Q: The target is the gammaproteobacterial enzyme 2-amino-4-hydroxy-6-hydroxymethyldihydropteridine pyrophosphokinase: MNLPNPHRTLISVGSNIEPEKNIAQAHEILATEENLIRAATAIKTVPVGYQNQPDFLNTAFLVETASDMETFNAYLKSVEIRIGRVKGPTKSGPRVIDLDIIIWDGVIVHEDYPDKSYVSTPIDELLATLPTDRAEQVT

The starting design is a 64-residue minibinder: MEYLYKAKFESKDDGVQLLDVLRIKMKDGTYQYLLQFKRNGKTYVDRITEKSAKRYIKKMKKEQ

In silico complex, binder last:
């Protein structure tokens, strides 16, 4: 059986509602339904935006997928719904789970990387585990 | 893991702009290196060797 060449993506994961439970659920779903290669060390961060929110737990997943980026993004949004994303009047409100594509086949596709440390810290940990590929580097 | 070295330099080399070399200290005390660069309007980040990181930093300093 010949598998297509999978896409390699790094996604940002965040939660401030039962974050250990909900991140573990996201991990299990992606490990079952996609090829989850590795998860970064989770970090605790102070919420941005609305005051009086619980602290976030942030991590990242390294995933290989046969889907294109648009399809994989739609899939991630479906996973958020399945876990129970709560939509409020602002995008800074409580988050059951947030799954965002940050890097796709080596290309940065999200403005929060590298400037938001809660995104870049776990993503950089995973990038540091990748093989070096001289054919794809600057030289 | 911690960020011990972050340099931000823009340089132009064969249609590539070198943007940043990041050094990450791993839990086991070793260092890993990342290169951020732009090519054909897209910004990439990839893991590089220590030898390559030193070469890119030297090149970026010369072009400042």
């Amino acid at each position: 059986m010949n598998l297509p060449n999978p896409h390699r993506t790094l996604i940002s994961v965040g939660s401030n509602i039962e974050p250990e439970k909900n991140i573990a659920q996201a991990h299990e779903i992606l490990a079952t339904e996609e090829n989850l290669i590795r998860a970064a060390t989770a970090i605790k961060t102070v919420p941005v935006g609305y005051q009086n929110q619980p602290d976030f737990l942030n991590t990242a997943f390294l995933v290989e997928t046969a889907s294109d980026m648009e399809t994989f993004n739609a899939y991630l949004k479906s996973v958020e719904i399945r876990i129970g994303r709560v939509k409020g009047p602002t995008k800074s409100g409580p988050r059951v789970i947030d799954l965002d594509i940050i890097i796709w086949d080596g290309v940065i596709v999200h403005e929060d990387y590298p400037d938001k440390s809660y995104v870049s810290t776990p993503i950089d940990e995973l990038l540091a585990t990748l093989p070096t590929d001289r054919a794809e580097q600057v030289t | 893991m911690e960020y011990l070295y972050k340099a931000k330099f823009e340089s132009k080399d064969d249609g590539v702009q070198l943007l940043d070399v990041l050094r990450i200290k791993m839990k086991d005390g070793t260092y890993q290196y990342l290169l951020q660069f732009k090519r054909n309007g897209k910004t990439y980040v990839d893991r590089i060797t220590e030898k390559s990181a030193k070469r890119y930093i030297k090149k970026m300093k010369k072009e400042q």

How does it sit on the target?

A: The binder's fourth strand pairs with a target loop, with T43 and V45 making backbone hydrogen bonds to target I108 and G106. Binder I24, M26, Q32 and L34 cover the target helix carrying D124, L127 and A128, while binder F37 meets target V138. All structures and binding outcomes here are computed, and none has been measured.

Q: How does the binder fare with K42W and R47Y together?

A: It probably falls far short of the starting design. Binder K42 rests against target V107, and binder R47 hydrogen-bonds to the backbone of target A128 and L130. With both replaced by aromatics, the mutant has no reliable predicted placement, and neither mutation can be blamed alone.

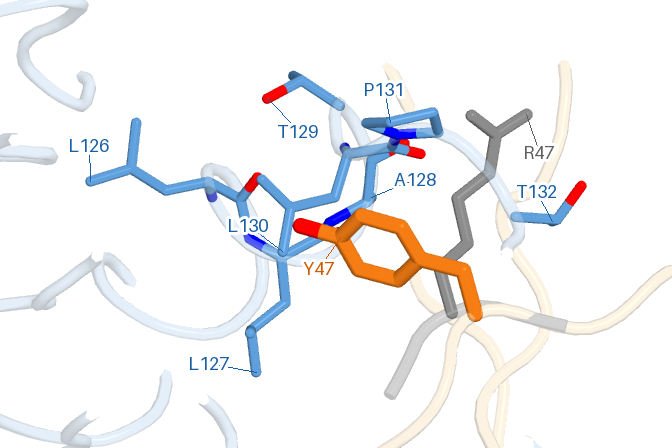
R47Y is laid onto the earlier pose near target A128, L130 and T132, with the old side chain gray, the new one orange and target residues blue. In every panel, a dashed line is a polar contact in that particular model; the text counts only contacts that most of the models share.

Q: Is M26R beneficial, detrimental or neutral?

A: Detrimental, by prediction. On the binder's second strand, methionine lies against target A128, which arginine only grazes. New hydrogen bonds appear elsewhere, but binder M1 and L34 lose contact with target D124. A charged side chain may fit poorly against this helix.

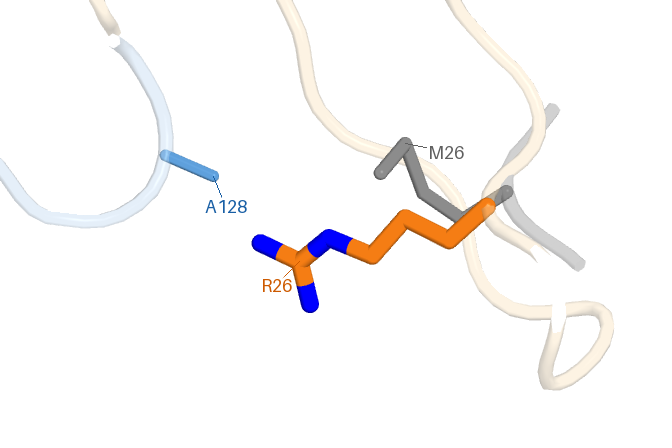
M26R is shown beside target A128, with the old binder laid onto the new pose.

Q: Does F37R make the association less stable?

A: Yes, it is predicted to be far less stable. The phenylalanine on the binder's third strand touches target V138, whereas the mutant cannot be placed with confidence. This nonpolar setting plausibly suits a ring better than a charge.

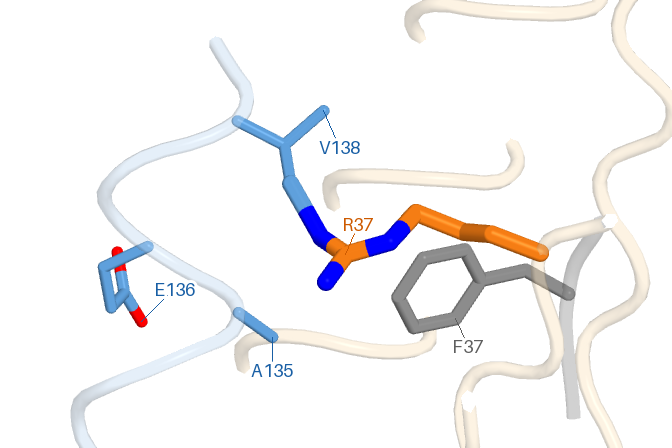
F37R is shown with target A135, E136 and V138.

Q: After R47Q, how well does the design bind?

A: Probably much less well. Arginine reaches from the binder's fourth strand to the backbone of target A128 and L130, and no dependable pose emerges with glutamine. Carbonyls at a helix end suit a long, positive hydrogen-bond donor, which may explain why neither glutamine nor tyrosine appears to substitute.

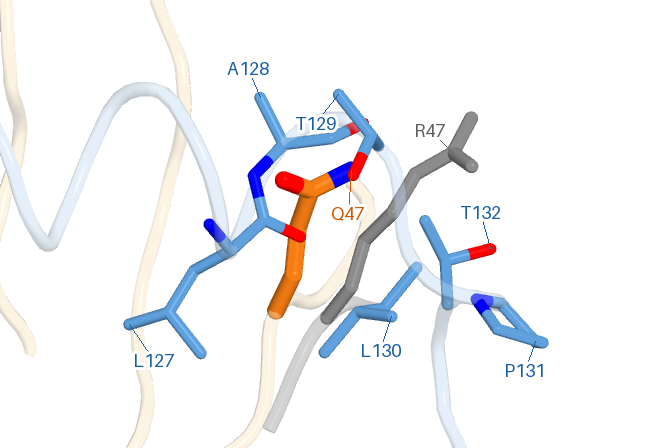
R47Q is shown with target A128, L130 and T132.

Q: Would you tag K27Y as better, worse or a tie?

A: Worse, by a wide predicted margin. This binder loop lysine hydrogen-bonds to target T41, and the mutant's position on the target is uncertain. Whether that bond accounts for the drop is unclear.

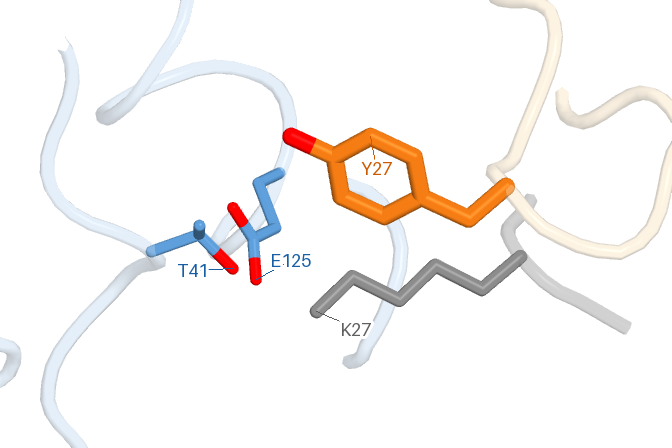
K27Y is shown with target T41 and E125.

Q: What's the verdict on D46E?

A: Favorable: predicted binding improves, and this mutant becomes the current lead. On the binder's fourth strand, aspartate grazes target D133, while the longer glutamate brushes target R134 and A135. Binder M1 also loses contact with target D124. These small changes don't explain the gain.

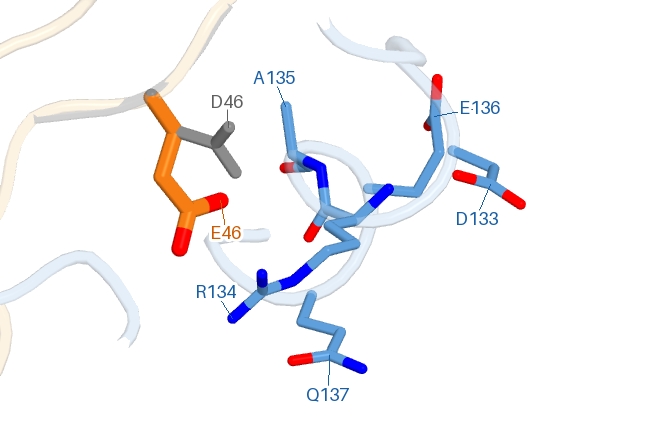
D46E is shown with target D133, R134 and A135.

Q: How does L35G compare with the current lead?

A: It probably underperforms. Neither the current lead's leucine nor the glycine holds a steady target contact. The cost may be internal, since flexible glycine tends to destabilize strands, and this one sits in the binder's third.

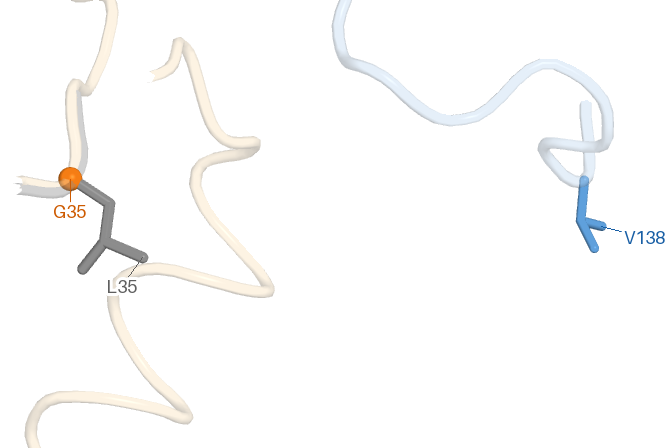
L35G is shown with target V138.

Q: Which label fits I48S: beneficial, detrimental or neutral?

A: Strongly detrimental, in the prediction. This binder loop isoleucine only skims target T132, yet the mutant finds no convincing pose. So faint a contact explains little, though a small polar serine might support the loop less well.

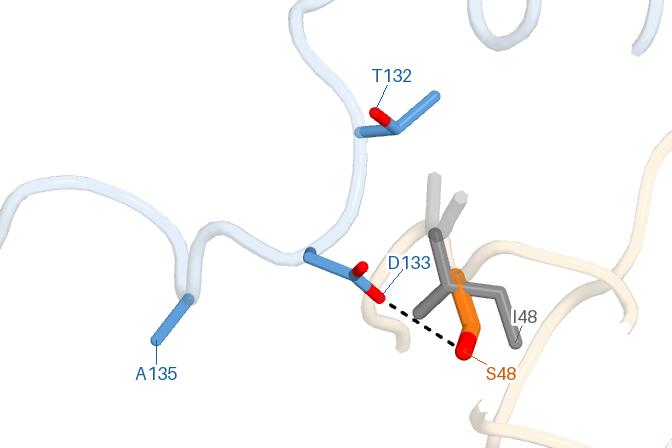
I48S is shown with target T132, D133 and A135.

Q: Do L34K and V45T together destabilize the association?

A: Yes, the expected loss is large. Binder L34 lies against target D124 and L127, and binder V45 nestles among target I103, I108 and L127. The mutant has no trustworthy placement. Adding a charge and a hydroxyl to this greasy patch is probably costly, but their effects can't be separated.

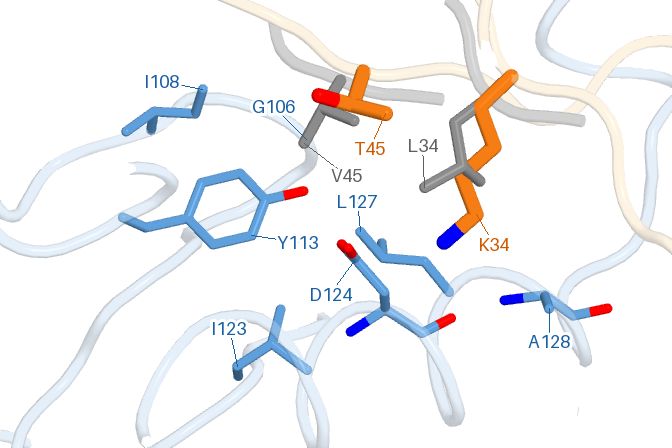
L34K and V45T are laid onto the earlier pose near target I108, D124 and L127.

Q: With Q32M and Y44V, how well does it bind?

A: Probably less well than before. At binder position 32, methionine keeps glutamine's contact with target A128 and adds target D124 and L127. At position 44, valine touches target G106 where tyrosine touches target V107. The binder shifts, gaining a backbone hydrogen bond to target D133 and losing its hold on target T41. Either mutation could be responsible.

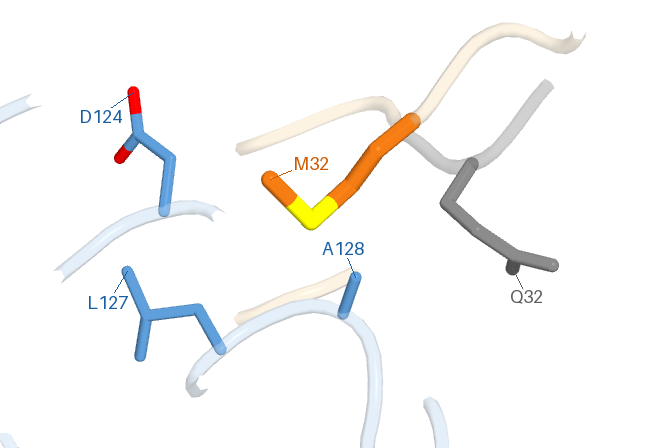
Q32M is shown with target D124, L127 and A128.

Q: Is D20A with T43I better, worse or a tie?

A: Better, as modelled, so both join D46E in the current lead. Binder position 20 has no steady target contact either way, and position 43 keeps its backbone hydrogen bond with target I108. The contacts reveal neither why the pair helps nor which mutation matters.

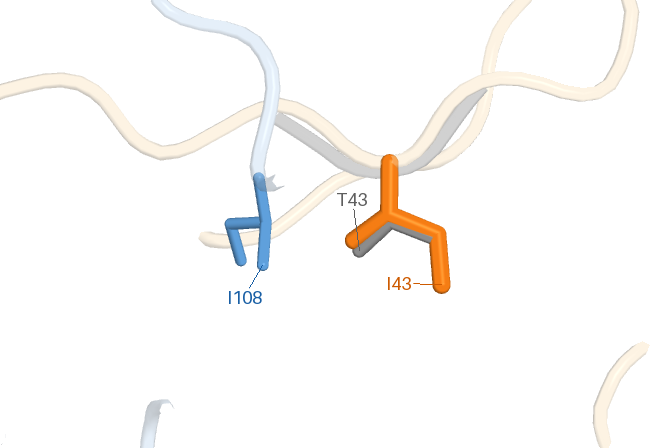
T43I is shown with target I108.

Q: And the verdict on F37Y?

A: Neutral: predicted binding is about unchanged, and the current lead keeps phenylalanine. Either ring rests on target V138, although binder Y44 loses contact with target G106 in the mutant. The site seems to tolerate a hydroxyl when the ring remains.

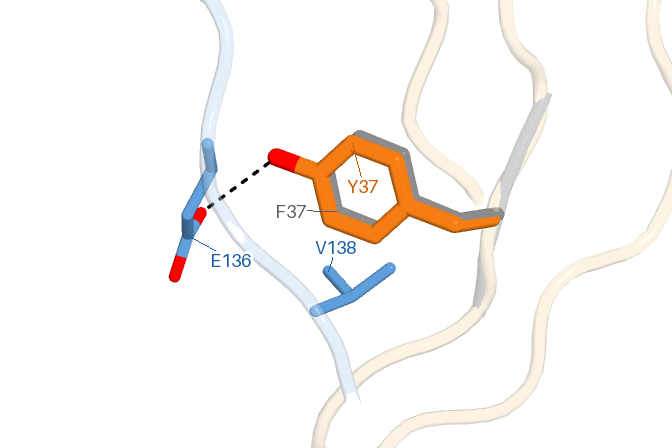
F37Y is shown with target E136 and V138.

Q: How does Y44L measure up to the current lead?

A: It probably does far worse. Both side chains on the binder's fourth strand touch target G106 and V107, so the contacts alone don't explain it. A flat ring may cover this loop, or steady the strand, better than branched leucine.

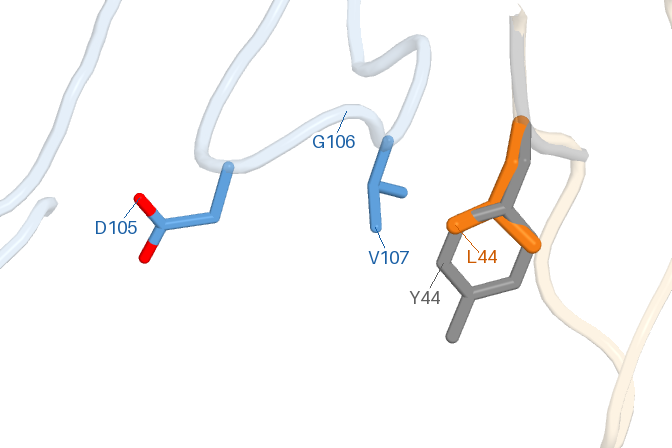
Y44L is shown with target D105, G106 and V107.

Q: Would you call V16Y beneficial, detrimental or neutral?

A: Neutral by prediction, so it isn't carried forward. The binder loop valine just brushes target V138, and tyrosine makes no lasting contact. Binder L35 and F37 also lose touch with target V138, suggesting that this packing is dispensable and that binder F37 matters for additional reasons.

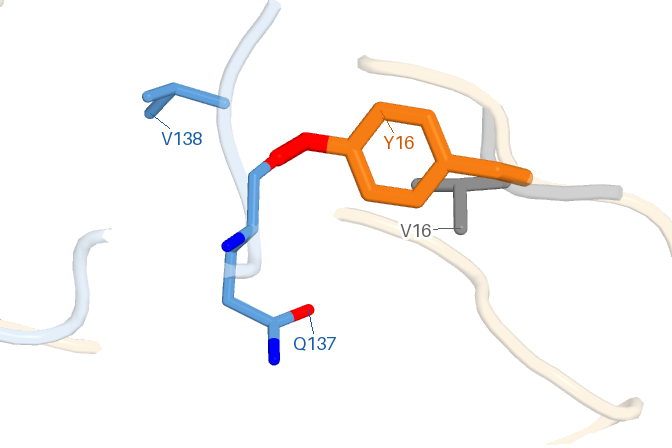
V16Y is shown with target Q137 and V138.

Q: Does Q32L make the association less stable?

A: No, it is predicted to become more stable, and Q32L joins the current lead. On the binder's third strand, glutamine touches target A128, while leucine spans target D124 and A128, plausibly giving that helix a better nonpolar partner. Binder Y3 gains a hydrogen bond to target D115, and binder E46 gains one to the backbone of target A135. Binder M26 moves from target A128 to E125, and binder K27 lets go of target T41, so that bond appears inessential.

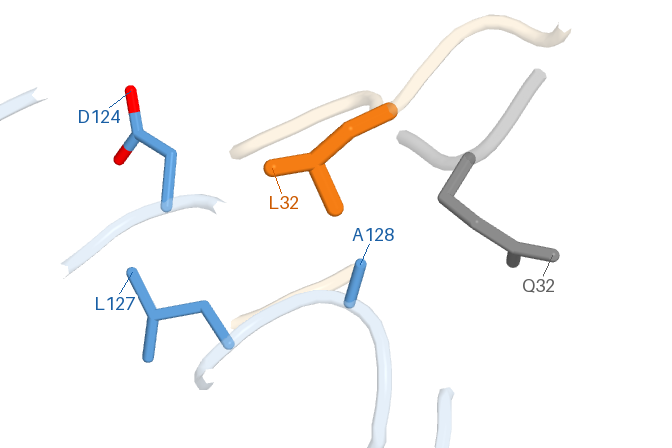
Q32L is shown with target D124, L127 and A128.

Q: After Y44F, how well does it bind?

A: Probably about as well, so tyrosine stays. Phenylalanine keeps the contacts with target G106 and V107. Set beside the leucine result, this suggests that the ring matters and the hydroxyl adds little.

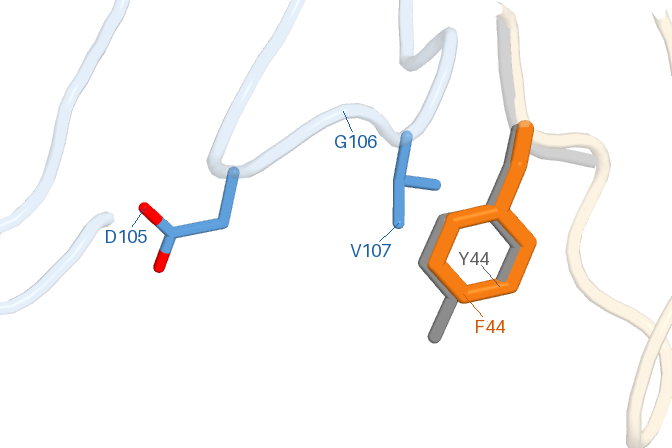
Y44F is shown with target D105, G106 and V107.

Q: Better, worse or a tie for I24M?

A: Worse, according to the prediction, so isoleucine stays. On the binder's second strand, both residues touch target D124, and methionine also reaches target T121. Binder M1 gains contact with target D124, but binder E46 loses its hydrogen bond to target A135. That loss, or methionine's flexibility, may outweigh the extra packing.

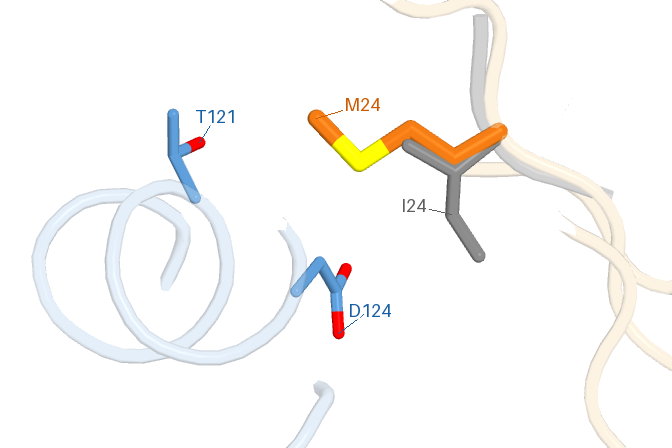
I24M is shown with target T121 and D124.

Q: Which design comes out best overall?

A: The one carrying D20A, Q32L, T43I and D46E. It is predicted to bind far better than the start, with a confidently modelled interface. Its sequence is: MEYLYKAKFESKDDGVQLLAVLRIKMKDGTYLYLLQFKRNGKIYVERITEKSAKRYIKKMKKEQ

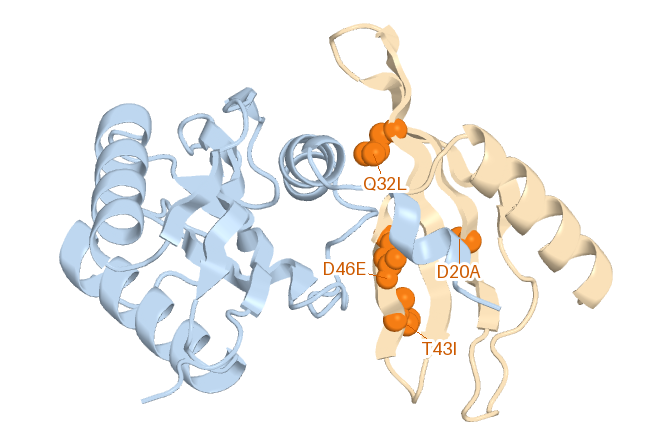
The whole final complex is shown with the target pale blue, the binder pale orange and the side chains that differ from the start as orange spheres.

Q: What does this target want from a binder?

A: The predictions favor a strand that pairs with target I108 and G106 through the backbone of binder positions 43 and 45, with an aromatic ring at 44. They favor nonpolar side chains at the center, with binder V45 against target I103, I108 and Y113, and binder I24, L32 and L34 along target D124, L127 and A128. Around these, they prefer arginine at binder position 47 for the backbone of target A128 and L130, glutamate at 46 near target A135, and a ring at 37.

They disfavor arginine at binder positions 26 and 37, making 34 and 45 polar together, and methionine at 24. They also caution against replacing binder K27, L35 or I48 just because their target contacts look faint or dispensable.